# Editing a minibinder against a transglycosylase SLT domain

The site on this target, a transglycosylase SLT domain-containing protein from Gammaproteobacteria, posed a mixed chemical problem. Aromatic rings and a proline lay among several arginines and a glutamate, so a binder had to cover nonpolar surface while accommodating the charges around it. All structures and binding changes described here were computed from predicted interfaces, not measured.

Target sequence: MNESQISAIATRCAAEHGIPLPILLGVIQVESGDSTWASRYEAHYRWTVNARTGRPLTLTATQARAGRAPDGFPAPDAGEVGYFSTADTEYVHQKTSWGAMQVIGAVAREHGFMHELPMLCDPQYGIDIGARHLARLHDRFGAQHGWAGALDAYNDGTARIERPVDYPHKVARTSPDAKALIFPKPDRAA

Starting 63-residue minibinder: MEEYTDEEIEEEAEALAQYLYRFPDLDEDDEKEEAKEKLKEFDSPEDQNLFLETFFETIEELQ

This is the structural model for those sequences.
Amino acid sequence: MNESQISAIATRCAAEHGIPLPILLGVIQVESGDSTWASRYEAHYRWTVNARTGRPLTLTATQARAGRAPDGFPAPDAGEVGYFSTADTEYVHQKTSWGAMQVIGAVAREHGFMHELPMLCDPQYGIDIGARHLARLHDRFGAQHGWAGALDAYNDGTARIERPVDYPHKVARTSPDAKALIFPKPDRAA
Amino acid sequence: MEEYTDEEIEEEAEALAQYLYRFPDLDEDDEKEEAKEKLKEFDSPEDQNLFLETFFETIEELQ
Repeated sequence: MNESQISAIATRCAAEHGIPLPILLGVIQVESGDSTWASRYEAHYRWTVNARTGRPLTLTATQARAGRAPDGFPAPDAGEVGYFSTADTEYVHQKTSWGAMQVIGAVAREHGFMHELPMLCDPQYGIDIGARHLARLHDRFGAQHGWAGALDAYNDGTARIERPVDYPHKVARTSPDAKALIFPKPDRAA
Repeated sequence: MEEYTDEEIEEEAEALAQYLYRFPDLDEDDEKEEAKEKLKEFDSPEDQNLFLETFFETIEELQ
């Protein structure tokens, strides 16, 4: 898929989810450089979701390092989702960052995405879910921390406005039209 | 059995609070239940109290 096709998808998703387009394009560039088939296993990630209920189902640090699902880790119900999976497959897939926006599989489950998680490499799904997640993070963290806080949370799960953080600066460098939105200038009145 | 530093306990509490905050449909009882489950990872009452204080402070700050 070429840059023009990705830009068209990003434009639709930005409008649909209320994301400034320069921010969304910047995230896509930082995360994958428009590579729609990128994937990365996040071995320490522990913020998993019960695929059958959509509720939190966190792993202990030991369970995250194990490299296989703990006993009872739910896989999607094949009769409901129309594909076969296993607990180990769901565990690994939830702990993997997928596609143009590097959406982690567990995050997709937070948003009710019930397709096979590698389908997040299709940019129509991956950019839509990534934009939806970024919008949620801005809704949850943006009132106090702006887009810099939402972007920090997208990258590492937390919004930390009291320290310099690398990720919002990376997005601003890659997408200069986003810079003033991420780091607005303070009012110059005394 | 591993000793946790105060900083490690605070980081765990903040991380859990921010994770749960991403779920729009969780209520206060859901948050308490998740925190209660997490407490099982700490052996001492002092560690458990630090975790809970930090967890609920973070929840309040996020509101």

Each candidate was made from the incumbent, the best design so far, and compared with it. Residues belong to the binder unless identified as the target's.

## Helix 1 and the adjoining loop

The Arg22→Asn + Lys38→Tyr candidate looked like a worse binder than the starting design in the prediction. Arg22, in helix 1, had formed a salt bridge with target Glu110 and lain against target His133 and Leu137. The short, neutral asparagine instead hydrogen-bonded to target Arg140, and the pose shifted. New hydrogen bonds from Tyr38, in helix 2, apparently did not compensate.

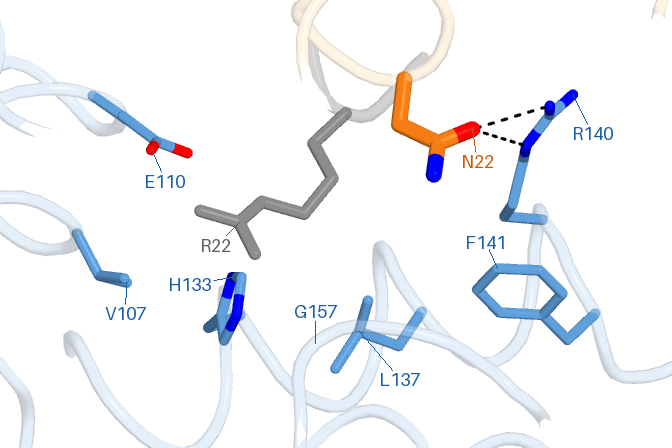
Arg22→Asn is shown near target Glu110, His133 and Arg140, with the old side chain gray, the new one orange and target residues blue. The close-ups each come from a single predicted structure, whose polar contacts are dashed; the text goes by what most predictions agree on, which may be fewer bonds.

As a variant of the incumbent, Leu16→His + Gln18→Tyr + Tyr19→Phe was a stronger predicted binder and was carried forward. His16 still met target Trp47, while Tyr18 traded a hydrogen bond for contact with target Arg160. Phe19 gave up a hydrogen bond to the backbone of target Thr48 but kept its ring against target Trp47, Pro56 and Thr58. Packing may have mattered more than those bonds, although no edit was isolated.

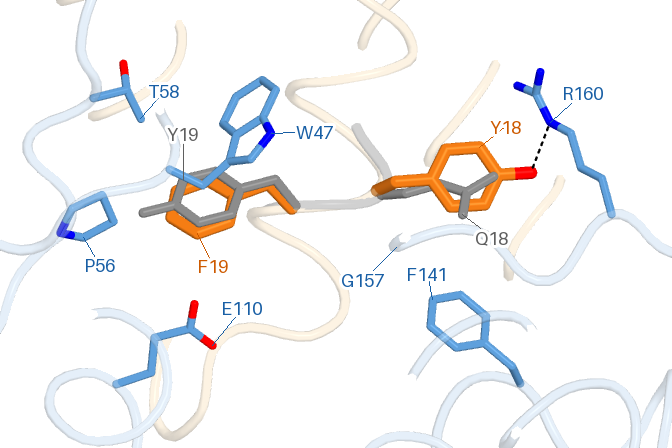
Tyr19→Phe and Gln18→Tyr are shown with target Trp47, Pro56, Phe141 and Arg160.

For His16→Leu + Pro24→Trp, the computed verdict was strongly destabilizing for binding. Leu16 only grazed target Trp47. In the loop, Pro24 had rested on target Glu110 and His111, whereas tryptophan lay against target Asp139 and Arg140. Neighboring Arg22 and Phe23 both lost contacts, suggesting that the rigid proline had helped position them.

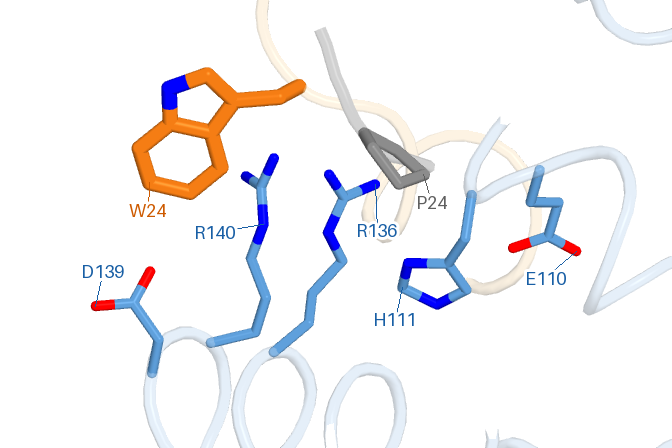
Pro24→Trp is shown with target Glu110, His111, Asp139 and Arg140.

The Glu12→His + Arg22→Lys + Leu62→Val candidate was modelled as a far worse binder. No reliable pose emerged, so its contacts were unknown. The edits replaced the salt-bridge partners of target Arg46 and Glu110 and shortened a helix 3 side chain that had touched target Phe141. Any of these could have contributed.

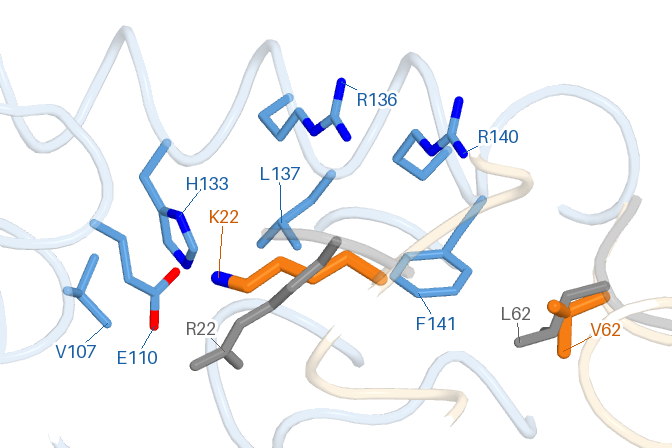
Arg22→Lys and Leu62→Val are overlaid on the incumbent's pose near target Glu110 and Phe141.

## Helix 2 and the aromatic contacts

Glu12→Leu + Glu34→Met + Lys38→Phe was predicted to bind more strongly and became the incumbent. Lys38 had placed a positive charge beside target Arg46, whereas phenylalanine packed against that arginine and target Trp47 and Thr58. Leu12 and Met34 each gave up a salt bridge, with Met34 staying on target Pro56. Replacing repulsion with packing was a plausible source of the gain, but the three edits shared the credit.

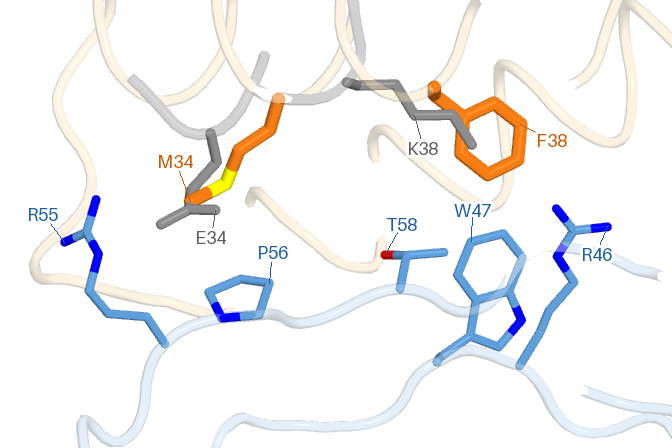
Lys38→Phe and Glu34→Met are shown with target Arg46, Trp47, Pro56 and Thr58.

The prediction classed Tyr18→Leu + Tyr21→Gln + Phe23→Leu as destabilizing for binding. Leu18 covered less of the target, Gln21 lost the tyrosine's packing on target Arg140 and Phe141, and Leu23 no longer reached target Val49. The smaller side chains seemed unable to replace the broad faces of the rings.

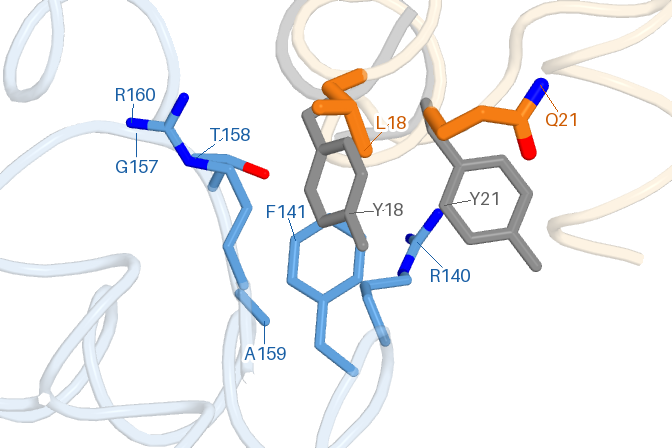
Tyr18→Leu and Tyr21→Gln are shown with target Arg140, Phe141 and Thr158.

The Leu20→His + Glu41→Arg candidate looked like a far worse binder in the model, which could not place it with confidence. Leu20 had touched target Pro56, and Glu41 had paired with target Arg46 and hydrogen-bonded to the backbone of target Ala61. Reversing that charge may have introduced repulsion, while histidine brought polarity to a nonpolar contact.

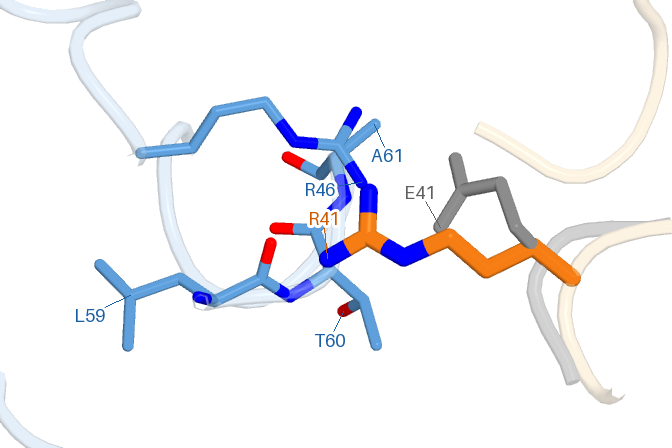
Glu41→Arg is overlaid on the incumbent's pose near target Arg46, Thr60 and Ala61.

Glu11→Asp + Glu14→Lys + Met34→Phe was predicted to bind about as well as the incumbent and was not retained. Position 11 made no lasting contact, position 14 exchanged a salt bridge with target Arg160 for one with target Glu162, and Phe34 stayed on target Pro56. Like had apparently replaced like.

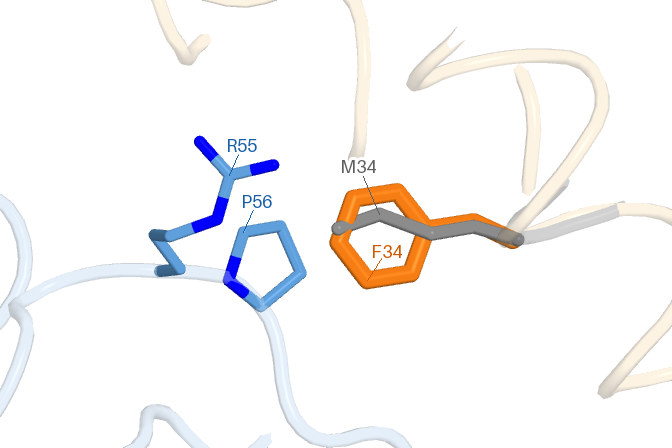
Met34→Phe is shown beside target Arg55 and Pro56.

## The flanks near target Phe141 and Pro56

For Tyr18→Lys + Phe51→Ala, the computed verdict was stabilizing for binding, and both edits were kept. Lys18 still touched target Phe141 but lost the tyrosine's contacts with target Gly157, Thr158 and Ala159. Position 51, in helix 3, had no persistent target contact before or after. The contacts did not explain the gain.

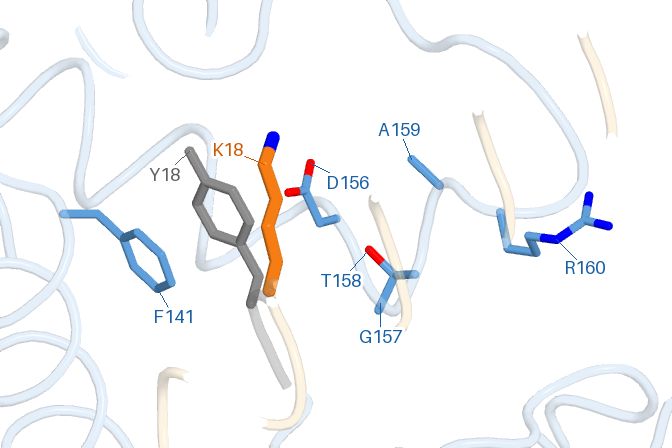
Tyr18→Lys is shown with target Phe141 and the target segment from Asp156 to Arg160.

The Leu12→Asn + Met34→Trp candidate looked like a far worse binder in the prediction. Asn12 remained marginal to the interface and Trp34 still met target Pro56, but Phe38 lost its packing on target Arg46, Trp47 and Thr58. The bulky indole or the polar asparagine may have acted indirectly by dislodging that ring.

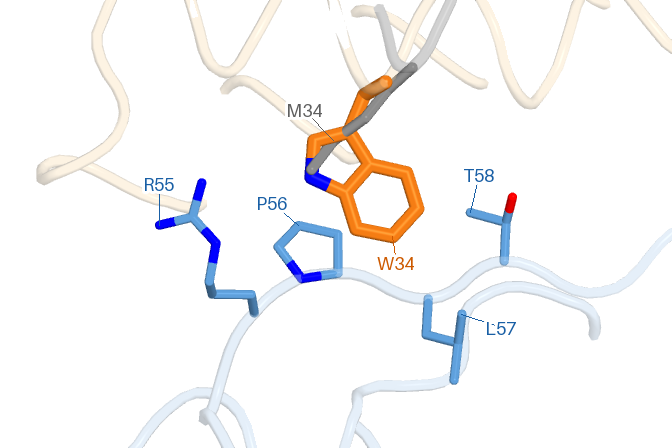
Met34→Trp is shown with target Arg55, Pro56 and Thr58.

As a variant of the incumbent, Lys18→Tyr + Glu61→Lys was predicted to be about equally effective and was not adopted. Tyr18 regained its earlier contacts, and Lys61 just brushed target Gln144. Unless the two edits offset each other, position 18 accepted either residue, hinting that Phe51→Ala had contributed to the earlier gain.

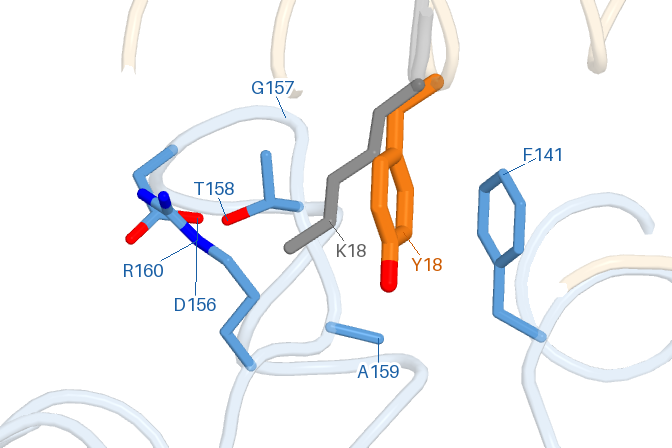
Lys18→Tyr is shown with target Phe141, Gly157, Thr158 and Ala159.

Lys18→Arg + Glu41→Pro was computed to be strongly destabilizing for binding. Arg18 left target Phe141 for a salt bridge with target Asp156. Pro41 lost the glutamate's bonds to target Arg46 and Ala61 and, lacking a backbone amide hydrogen, may also have disturbed helix 2.

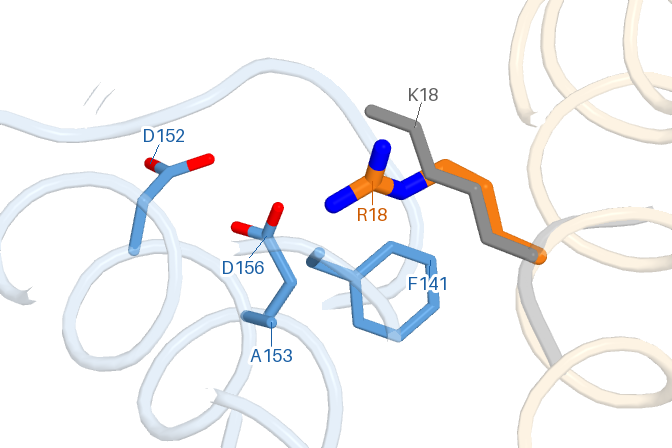
Lys18→Arg is shown with target Phe141 and Asp156.

## The binder loop and its neighboring helices

The His16→Leu + Tyr21→Ile + Phe23→Val candidate was modelled as a far worse binder, with no dependable pose. The replaced rings had touched target Trp47, Phe141 and Pro56, respectively, among other residues. Aliphatic side chains probably covered these surfaces less well, although the individual effects could not be separated.

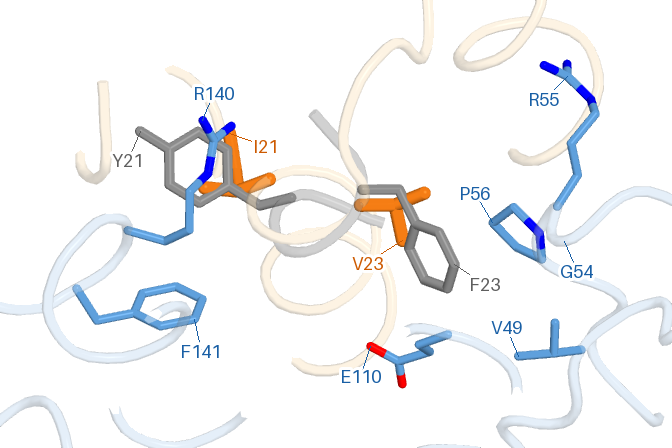
Phe23→Val and Tyr21→Ile are overlaid on the incumbent's pose near target Val49, Pro56, Arg140 and Phe141.

Glu11→Ser + Phe23→Met + Phe38→Trp was a much weaker predicted binder than the incumbent. Ser11 stayed outside the interface, and Met23 lost contact with target Val49. Trp38 left target Trp47 and only skimmed target Arg46 and Thr58, suggesting that the larger ring fitted poorly there.

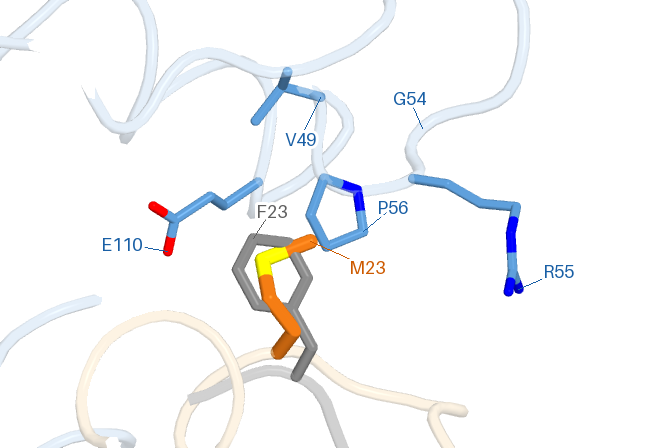
Phe23→Met is shown with target Val49, Pro56 and Glu110.

For Pro24→Arg + Leu26→Ile, the predicted effect on binding was strongly destabilizing. Proline had lightly touched target Arg136, whereas arginine brought a like charge close to target Arg136 and Arg140. Ile26 lost the leucine's contact with target Pro56, and Phe38 also came away from the target. Repulsion and an altered loop shape were both plausible causes.

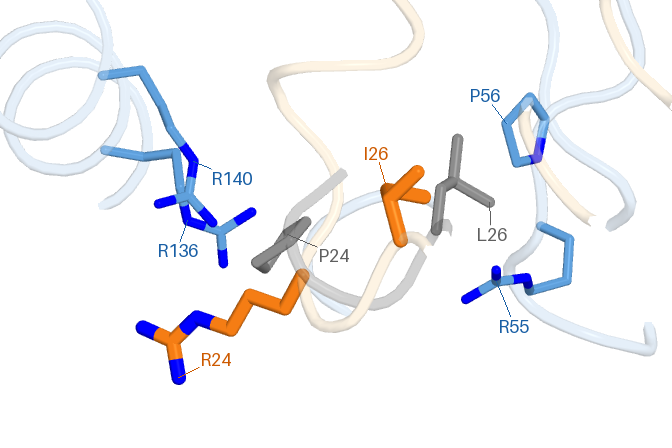
Pro24→Arg and Leu26→Ile are shown with target Arg55, Pro56, Arg136 and Arg140.

## The salt bridges to target Arg46 and Glu110

The Tyr21→Glu + Glu41→Leu candidate looked like a far worse binder in the model, and its placement was uncertain. Glu21 removed the ring that had lain on target Arg140 and Phe141, while leucine could not preserve the salt bridge to target Arg46. Offering an acid to target Arg140 apparently did not make up for these changes.

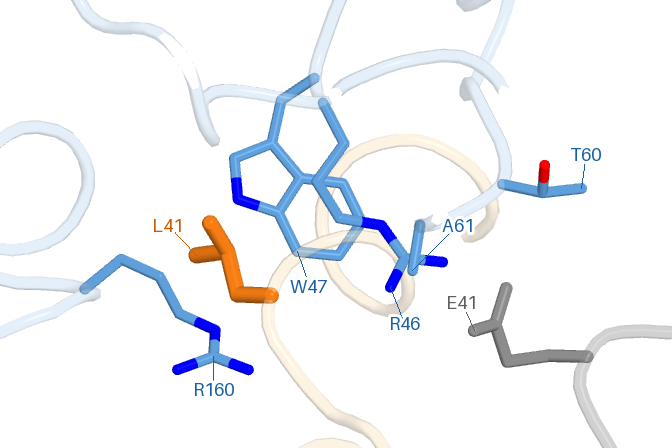
Glu41→Leu is overlaid on the incumbent's pose near target Arg46, Thr60 and Ala61.

As a variant of the incumbent, Arg22→Lys + Phe38→Tyr was a weaker predicted binder. Lys22 kept the salt bridge to target Glu110 but lost the packing on target His133, Leu137 and Phe141. Tyr38 stayed on target Trp47 and Thr58 and hydrogen-bonded to target Arg46. Charge alone seemed insufficient at position 22, though the added hydroxyl at 38 may also have carried a cost.

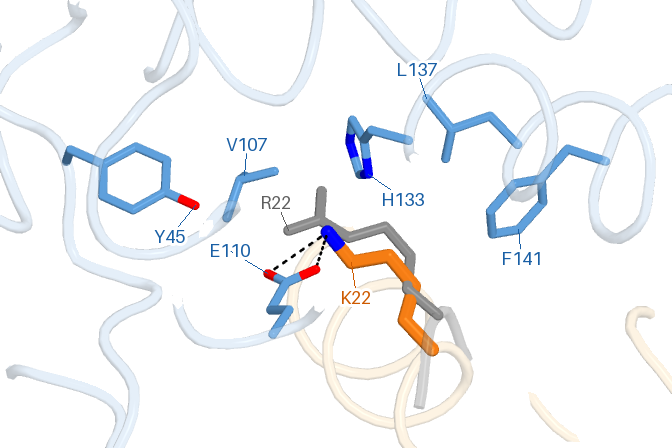
Arg22→Lys is shown with target Glu110, His133, Leu137 and Phe141.

The computed verdict on Leu12→Ile + Arg22→Leu was destabilizing for binding. Ile12 remained peripheral. Leu22 packed against target Leu137, Arg140 and Phe141 but could not pair with target Glu110, and Lys18, Leu20 and Phe38 lost contacts. Together with the asparagine and lysine candidates, this suggested that arginine suited the position by supplying both charge and packing.

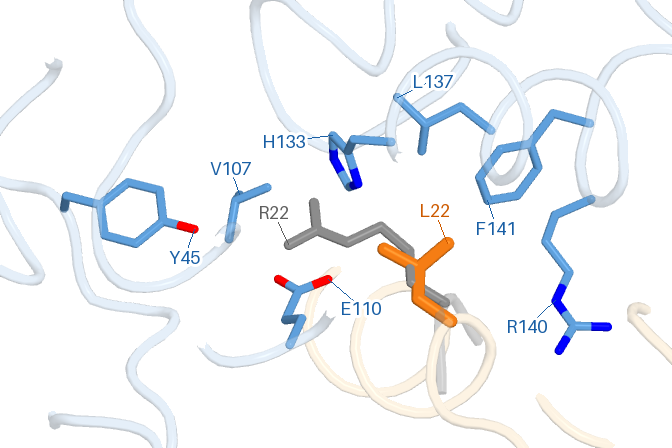
Arg22→Leu is shown with target Glu110, Leu137, Arg140 and Phe141.

## The whole interface

The best design carried Glu12→Leu + Leu16→His + Gln18→Lys + Tyr19→Phe + Glu34→Met + Lys38→Phe + Phe51→Ala. It was predicted to bind far better than the starting design, through a confidently modelled interface.

Its sequence: MEEYTDEEIEELAEAHAKFLYRFPDLDEDDEKEMAKEFLKEFDSPEDQNLALETFFETIEELQ

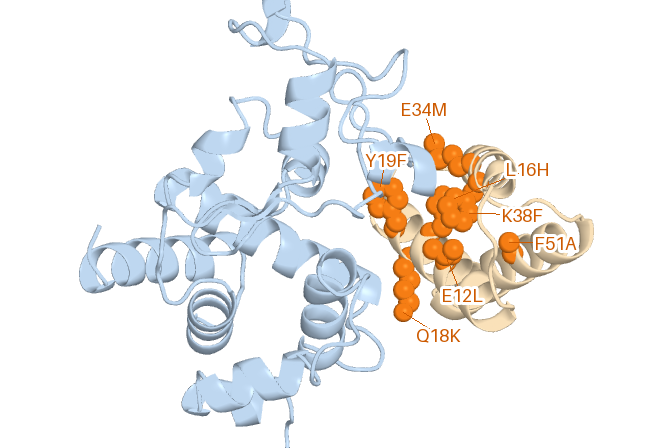
The whole complex is shown with the target pale blue, the binder pale orange and the side chains that differ from the start as orange spheres.

The predictions favored a binder that combined broad nonpolar coverage with well-placed charges. Around target Trp47, Val49 and Pro56, they favored phenylalanines at 19, 23 and 38, supported by His16, Leu20, Leu26 and Met34. They also favored an aromatic ring at 21 against target Arg140 and Phe141, arginine at 22 facing target Glu110, glutamate at 41 facing target Arg46, and proline at 24. Position 18 appeared to accept lysine or tyrosine, and position 34 methionine or phenylalanine.

Because edits came in groups, these preferences remained inferences. The predictions disfavored positive charge beside the target's arginines, nonaromatic replacements at 21 and 23, tryptophan at 24, 34 or 38, and side chains at 22 that offered only charge or only packing.